Mutations in a minibinder against a Chloroflexota mycothiol S-conjugate amidase

A tryptophan marked the binding site on the target, mycothiol S-conjugate amidase from Chloroflexota. It lay on a largely helical surface among leucines, phenylalanines and charged side chains. All structures and binding outcomes here were computed, and none was checked by experiment.

Target sequence: METNENWLTTKNILVVLAHPDDPEFFLGGSIARWIKAGHHVRYVLLTRGDKGSNDPRLTAEQIAKIRIDEQRAAAEFLGVISVDFLGYEDGYLIPDLEMRKAVVRFIRKYRPQILVSCDPENLFPSQQYVNHPDHRAAGQVVVDAVFPAAGNQFFFPELLEEGYEPHEVEELWLSLTGKPDVRLDVTAHWNDKLQALKLHASQIGDPRAFEKRMLERAHSHQGKDFYVEEGFRRIIFRRISG

Starting binder sequence: SEEFIRDMAEKLLEKLREKGASDEVLDVVKDYINNRPLKELGDILALFVELYEMDLTPEEEEAVDEIYDRVLKEMR

In silico complex, binder last:
Amino acid sequence: METNENWLTTKNILVVLAHPDDPEFFLGGSIARWIKAGHHVRYVLLTRGDKGSNDPRLTAEQIAKIRIDEQRAAAEFLGVISVDFLGYEDGYLIPDLEMRKAVVRFIRKYRPQILVSCDPENLFPSQQYVNHPDHRAAGQVVVDAVFPAAGNQFFFPELLEEGYEPHEVEELWLSLTGKPDVRLDVTAHWNDKLQALKLHASQIGDPRAFEKRMLERAHSHQGKDFYVEEGFRRIIFRRISG
Amino acid sequence: SEEFIRDMAEKLLEKLREKGASDEVLDVVKDYINNRPLKELGDILALFVELYEMDLTPEEEEAVDEIYDRVLKEMR
């Protein structure tokens, strides 16, 4: 079990996930840790979270606007450089060739050494719930995009004509996994994660109640000592680093 | 800092005493101050978790919330 990144240089990190709030929920402590260490983090989100409300008075467009603003605020708070929204419909992600091409475009555009998503193999993250199909679809399309397509000019040749040259990612990190081989201690960054999550005001309900739930869950895993960790399945592509 | 964390725990004890907190609640805070490390954020967060798991009176909870919010604000 690895407990640190073992990165020797500053990294460009691209987080590709399904919905607004997913980055902060799944790995907000790690994002804060990476930014404090001087790494550069960008988000690409496949949807605008347009189904993320039970209020019958709101349209999907109004919900999307709210959640876009919340995500940009949370990203700005953490120091994330940019957030791109691809505008796929919330709840209906299909990891098809068109979506794969869109992800490859952003991998080539931003040229990350570290690509982050979630584990598409994790159907049952706990005994209490089924992993959202969009989480699994986002993970699947990212895995499909990173190899062979992102680094091979013959995949999606129109992207090369648009100026998006092939790019080889050094590492793929998958959050929300049942097979973690890296666990980062993010206890020192728990407050940054919490404050970023609270900026998703439409999603967390009463902020004080949310804080107490987050605080209680972190402690219950660790006896009386408070600590928080975030787990990843990591693939290191075998090439000359540096 | 360790100095700040210890100061916050001492202020919590003082504020709880001013609110007439139960001996059970006061003893939890005293135990952390006297018998446990208070060096980093996680140490004082463990204290807050233990307090929030108790059946606090509104006055006790208000005092705990005040110091908790101050710790999170200043330690970010």
């Amino acid at each position: 079990m690895e407990t640190n990144e073992n990165w020797l240089t500053t990294k460009n990190i691209l987080v590709v996930l399904a919905h607004p709030d997913d980055p902060e929920f799944f790995l907000g402590g790690s994002i804060a840790r990476w930014i404090k260490a001087g790494h550069h983090v960008r988000y690409v989100l496949l949807t605008r979270g347009d189904k993320g409300s039970n209020d019958p008075r709101l349209t999907a467009e109004q919900i999307a606007k709210i959640r876009i603003d919340e995500q940009r605020a949370a990203a700005e708070f953490l120091g994330v450089i940019s957030v791109d929204f691809l505008g796929y419909e919330d709840g209906y992600l299909i990891p098809d060739l068109e979506m794969r091409k869109a992800v490859v475009r952003f991998i080539r555009k931003y040229r990350p050494q570290i690509l982050v998503s979630c584990d598409p193999e994790n159907l049952f993250p706990s005994q209490q719930y089924v992993n959202h199909p969009d989480h699994r679809a986002a993970g699947q399309v990212v895995v499909d995009a990173v190899f062979p397509a992102a680094g091979n000019q013959f995949f999606f040749p129109e992207l090369l004509e648009e100026g998006y040259e092939p790019h080889e990612v050094e590492e793929l990190w998958l959050s929300l996994t049942g097979k973690p081989d890296v666990r980062l201690d993010v206890t020192a960054h728990w407050n940054d994660k919490l404050q970023a999550l609270k900026l998703h005001a439409s999603q967390i309900g009463d902020p004080r109640a949310f804080e107490k739930r987050m605080l209680e869950r972190a402690h219950s895993h660790q006896g009386k000592d408070f600590y928080v960790e975030e787990g990843f399945r990591r693939i290191i592509f075998r090439r000359i680093s540096g | 800092s360790e100095e700040f964390i210890r100061d916050m725990a001492e202020k919590l004890l003082e504020k709880l005493r001013e609110k007439g907190a139960s001996d059970e609640v006061l003893d939890v805070v005293k135990d952390y101050i006297n018998n446990r490390p208070l060096k980093e954020l996680g140490d004082i967060l463990a204290l807050f978790v233990e307090l929030y798991e108790m059946d606090l009176t509104p006055e006790e909870e208000e005092a705990v919330d005040e110091i908790y919010d101050r710790v999170l604000k200043e330690m970010r």

The 76-residue binder faced the site mainly with helices 3 and 4. Below, residues numbered up to 76 belong to the binder and all higher ones to the target. Each variant was built from and compared with the working design, the best one up to that point.

1. L41M/E50S changed two positions in helix 3, where Leu41 grazed target Asn191 and Glu50 made no lasting contact. Predicted binding was reduced, and the starting design was retained. The variant could not be placed reliably on the target, and the sparse original contacts did not explain why.

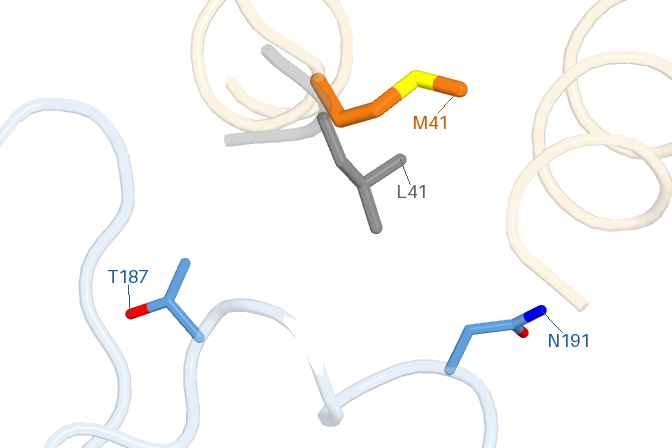
L41M near target Thr187 and Asn191, with the old side chain gray, the new one orange and target residues blue. In every panel, a dashed line is a polar contact in that particular model; a bond that most other predictions lack is treated as absent in the text.

2. Y32R replaced a helix 2 tyrosine that had no consistent contact with the target. Predicted affinity increased, and this variant became the working design. Arg32 formed a salt bridge with Asp225 in a target loop, probably because its long, positively charged side chain could reach and complement the carboxylate.

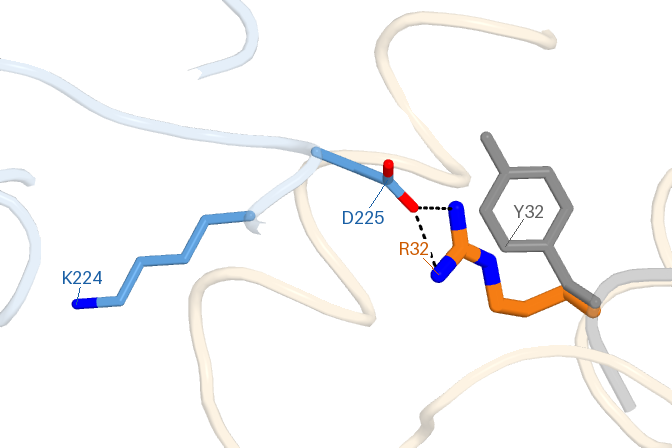
Y32R with target Lys224 and Asp225.

3. L41D/Y68W altered the peripheral Leu41 together with Tyr68 in helix 4, which hydrogen-bonded to target Glu211 and lay against Leu215. The variant was expected to be a stronger binder, and both mutations were kept. Trp68 preserved those interactions and added packing against Trp190, while binder Leu72 traded its packing on Asn191 for Leu194 and Glu211. Asp41 made no lasting contact. The larger indole ring was a plausible source of the gain, although this pair alone could not establish that.

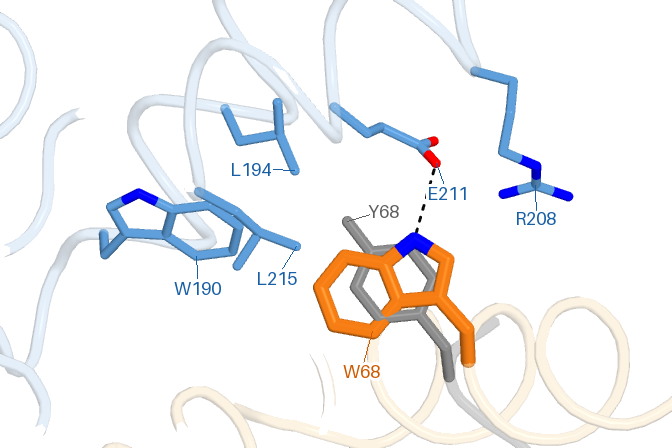
Y68W among target Trp190, Leu194, Arg208, Glu211 and Leu215.

4. V49S exchanged a helix 3 valine that rested against target Leu215 and Phe226. Predicted binding was improved, and the mutation was carried forward. Ser49 touched only Leu215, so added contact could not account for the gain. A small, uncharged side chain may have let the helix settle more comfortably.

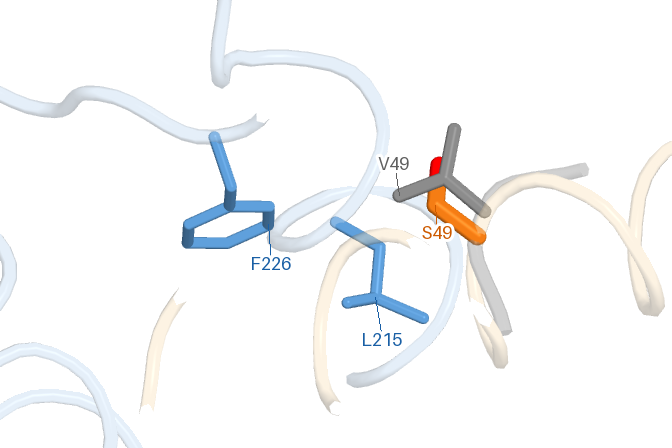
V49S beside target Leu215 and Phe226.

5. L45F/S49D changed Leu45, which sat against target Trp190 and Phe226, and Ser49, one helical turn away against Leu215. Predicted affinity decreased sharply, and the pair was rejected. No dependable binding geometry emerged. The phenyl ring may have crowded the target's aromatic residues, or the aspartate may have been costly to bury beside a leucine.

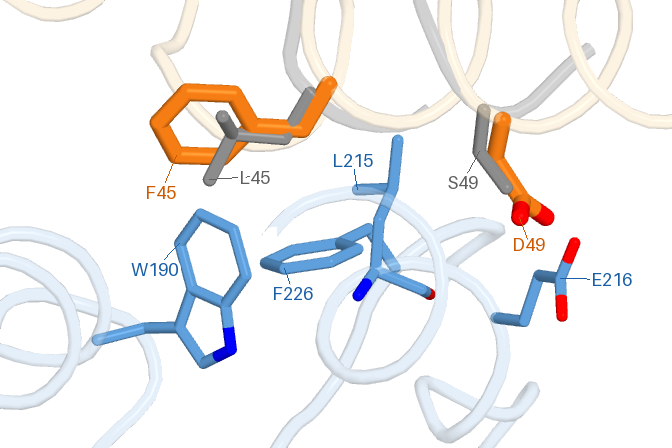
L45F/S49D with target Trp190, Leu215, Glu216 and Phe226.

6. A46Y enlarged a helix 3 alanine in contact with target Asp225. Predicted binding was essentially unchanged, so the working design kept alanine. Tyr46 reached Phe226 as well as Asp225, and binder Glu40 gained a salt bridge to Lys224. The position evidently had room for a ring, but the extra contacts brought no net benefit.

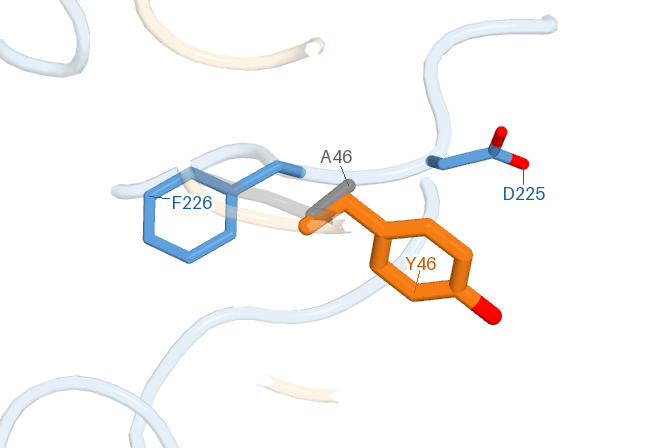
A46Y next to target Asp225 and Phe226.

7. E40D shortened a binder loop glutamate that only brushed target Lys224. Predicted affinity stayed about the same, and Glu40 was retained. Asp40 had no persistent contact with the target, which suggested that the marginal interaction with the lysine had contributed little.

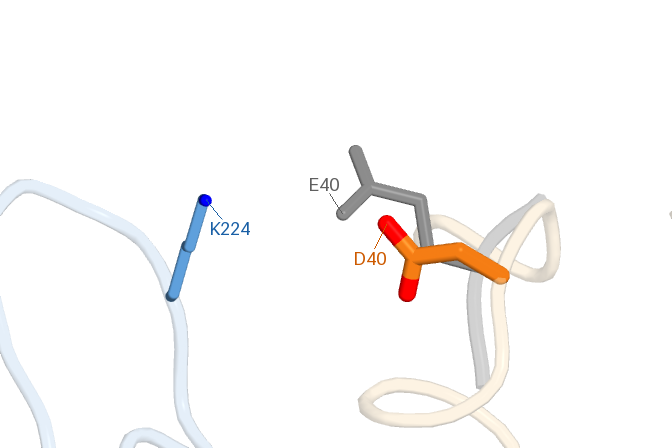
E40D near target Lys224.

8. A46N/W68Y replaced Ala46, beside target Asp225, and Trp68, which contacted Trp190 and Leu215 and hydrogen-bonded to Glu211. This variant was expected to be a much weaker binder and was dropped. Its position on the target was uncertain. Losing the indole's packing was one possible cause, but the two mutations could not be separated here.

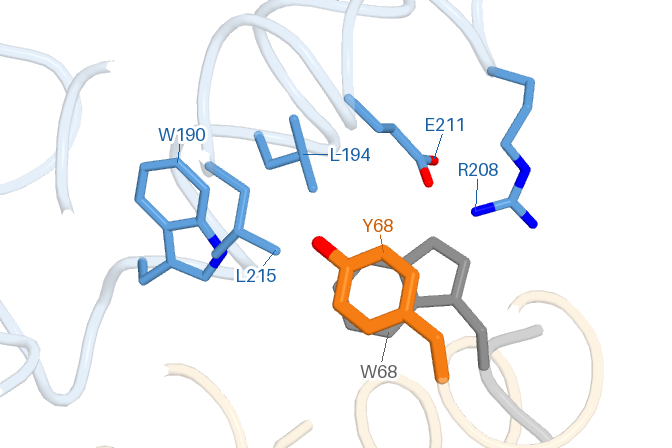
W68Y with target Trp190, Leu194, Arg208, Glu211 and Leu215.

9. R32Y restored the original tyrosine in place of the arginine paired with target Asp225. Predicted binding was reduced, and Arg32 stayed. The tyrosine again failed to engage the target, supporting the inference that the salt bridge underlay the gain in variant 2.

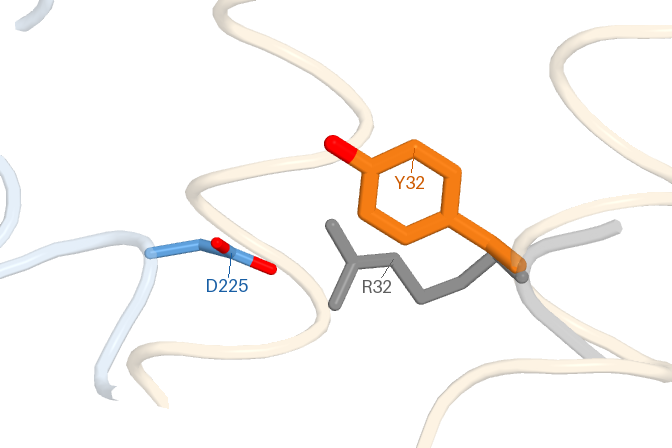
R32Y near target Asp225.

10. W68Y alone removed the indole that bridged target Trp190, Leu215 and Glu211. A large decrease in predicted affinity followed, so tryptophan was retained. Tyr68 lay against Arg208, Glu211 and Leu215, but had neither the Trp190 contact nor the hydrogen bond. Binder Leu72 also lost its packing against Leu194 and Glu211, and a new contact between Leu45 and Leu215 did not compensate. Trp68 thus appeared both to fill the hydrophobic patch and to position the neighboring turn of helix 4.

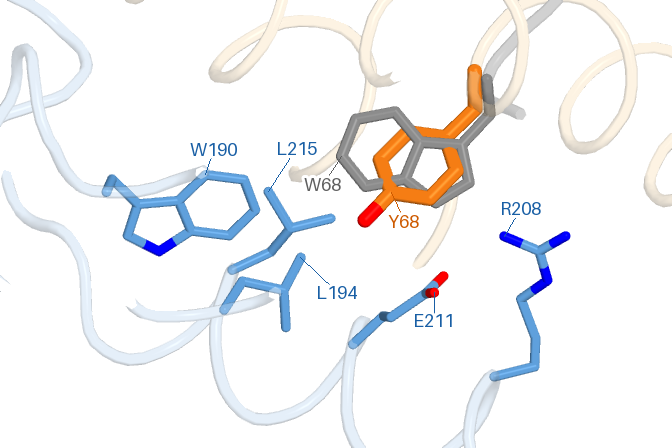
W68Y surrounded by target Trp190, Leu194, Arg208, Glu211 and Leu215.

11. R36Y/M75L changed Arg36, a loop residue that also formed a salt bridge with target Asp225, and Met75, which lightly touched Asn191 from helix 4. Predicted binding was greatly reduced, and neither mutation was adopted. Tyr36 rested against Lys224, while Leu75 remained marginal at Asn191. The lost charge pair was the likelier cause, though it was not tested alone.

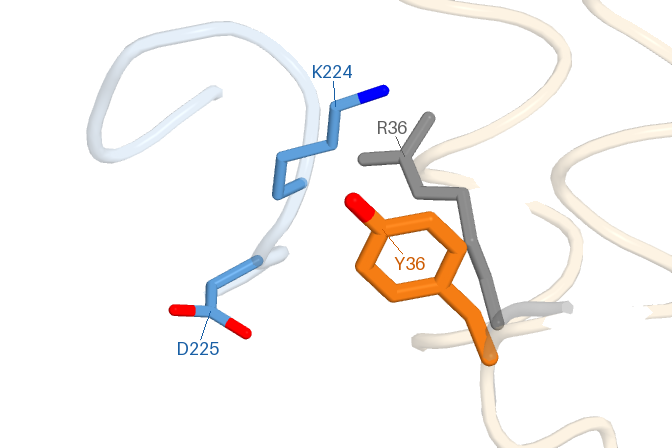
R36Y with target Lys224 and Asp225.

12. G42A/E53K altered helix 3 at Gly42, which skimmed target Thr187 and Phe226, and at Glu53, which had no regular target contact. Predicted affinity increased, and both mutations entered the working design. Ala42 packed against Phe226, whereas Lys53 found no stable partner. The added methyl group may have filled a small gap and steadied the helix, but a longer-range effect of the charge reversal could not be excluded.

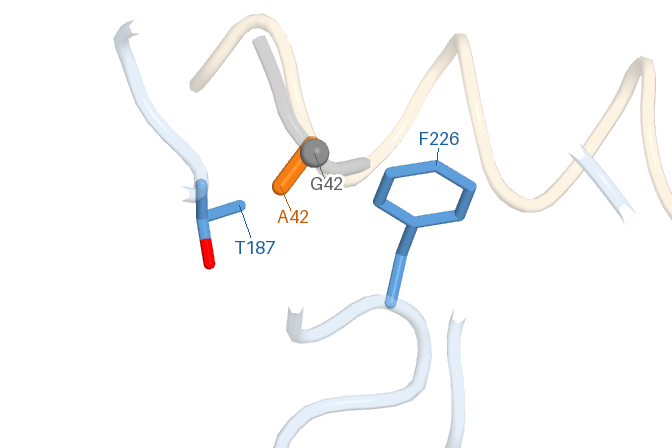
G42A beside target Thr187 and Phe226.

13. A46N, now on its own, replaced the alanine lying against target Asp225. The variant was expected to be a far weaker binder and was set aside. Asn46 touched Asp225 and Phe226, just as the tolerated tyrosine had, so neither size nor contact partners explained the loss. Asparagine's low helix propensity, or partial burial of its amide without a hydrogen bond, may have been responsible.

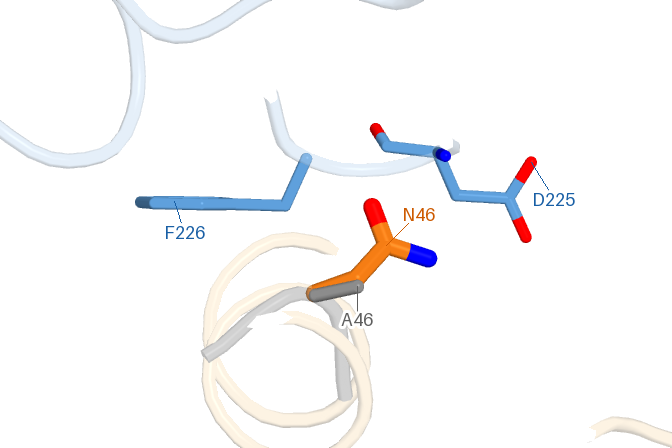
A46N with target Asp225 and Phe226.

14. Y52S/L72M changed Tyr52 in helix 3, which covered target Lys212 and Leu215, and Leu72, which lay against Leu194 and Glu211 and made a backbone hydrogen bond with Asn191. Predicted binding was strongly reduced, leaving the working design as it was. Ser52 only grazed Lys212, Leu215 and Glu216, and Met72 sat loosely by Asn191, Leu194 and Gln195, without the hydrogen bond. Binder Phe48 and Ser49 gained interactions with Leu215, and Lys53 with Glu216, while Arg76 left Phe77. The binder appeared to have shifted after losing close packing at both positions.

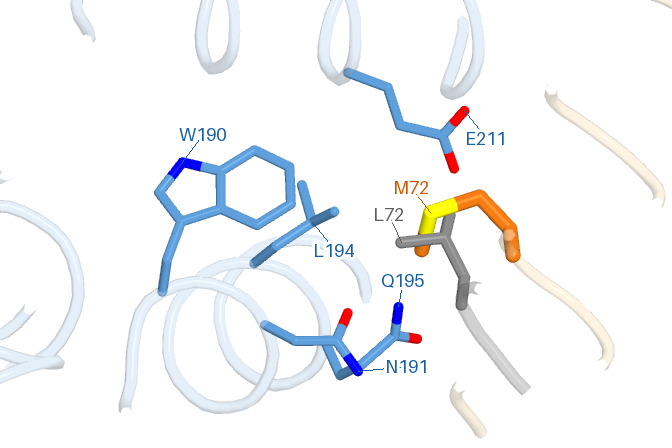
L72M among target Trp190, Asn191, Leu194, Gln195 and Glu211.

15. R36K/L45E replaced Arg36, paired with target Asp225, and Leu45, set against Trp190 and Phe226. Predicted affinity decreased steeply, and the variant was discarded. The complex could not be modelled with confidence. Because lysine preserved the positive charge, a carboxylate forced against the aromatic rings was the more plausible problem, although the mutations were not separated.

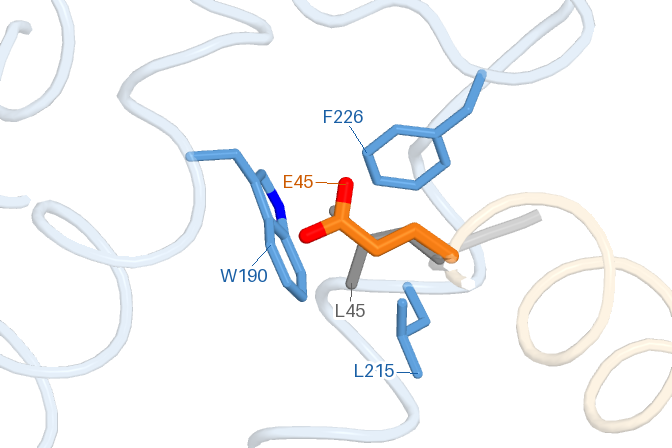
L45E with target Trp190, Leu215 and Phe226.

16. R76Y exchanged the binder's C-terminal arginine, which lay against target Phe77. The result was expected to be a weaker binder, so Arg76 remained. Tyr76 kept the Phe77 contact and added Gln195, leaving the loss unexplained by contacts alone. Arginine's charge may have suited this edge of the site, near target Asp192.

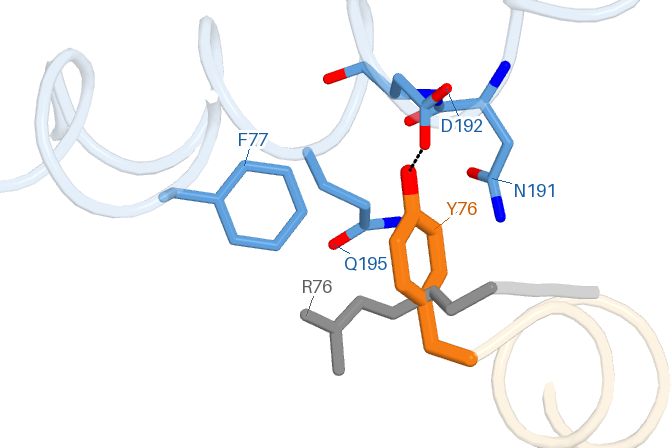
R76Y near target Phe77, Asn191, Asp192 and Gln195.

17. L45I/Y52D changed Leu45, against target Trp190 and Phe226, and Tyr52, against Lys212 and Leu215. Predicted binding was severely reduced, and the pair was not kept. No trustworthy docked arrangement was obtained. Aspartate would have removed the aromatic cover over Leu215, and the beta-branched isoleucine may have fitted less well than leucine; either could have contributed.

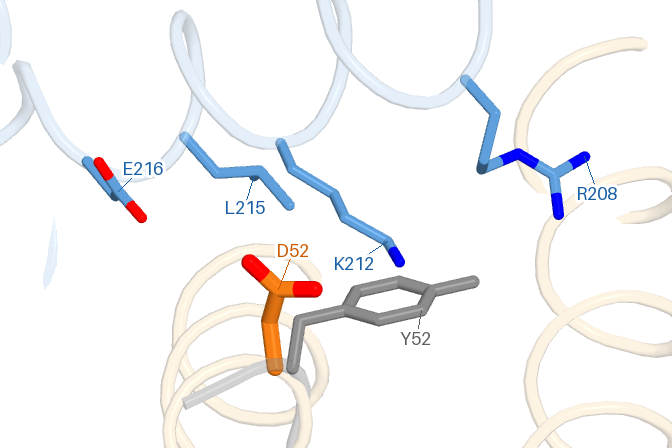
Y52D with target Arg208, Lys212, Leu215 and Glu216, the variant superimposed on the earlier design's pose.

The best design overall was variant 12, which carried Y32R/L41D/G42A/V49S/E53K/Y68W. Its interface was modelled with confidence, and its predicted binding was greatly improved over the start.

Final binder sequence: SEEFIRDMAEKLLEKLREKGASDEVLDVVKDRINNRPLKEDADILALFSELYKMDLTPEEEEAVDEIWDRVLKEMR

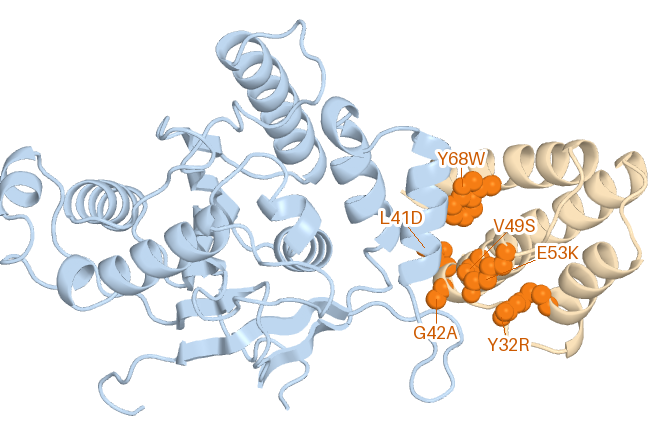
The final complex, with the target pale blue, the binder pale orange and the side chains that differ from the start as orange spheres.

For this target, the predictions favored a closely fitted hydrophobic center over Trp190, Leu194, Leu215 and Phe226. Tryptophan at binder position 68 had the clearest support, covering Trp190 and Leu215 while hydrogen-bonding to Glu211. Leu45, Tyr52 and Leu72 completed the center, although they were only ever changed in pairs of mutations. Small residues suited the intervening face of helix 3, with serine at 49 and alanine at 46 and, less certainly, 42.

Around this center, the predictions favored complementary charge: arginines at 32 and 36 for target Asp225, and Arg76 beside Phe77. Binder Glu61 paired with Lys212, and Asp65 and Asp69 with Arg208, though these were never varied and Asp69 also lay near the like-charged Glu211. The predictions argued against tyrosine at 32, 68 or 76 and asparagine at 46, and more tentatively against acidic residues at 45, 49 or 52. Extra contacts alone were no guide to better predicted binding.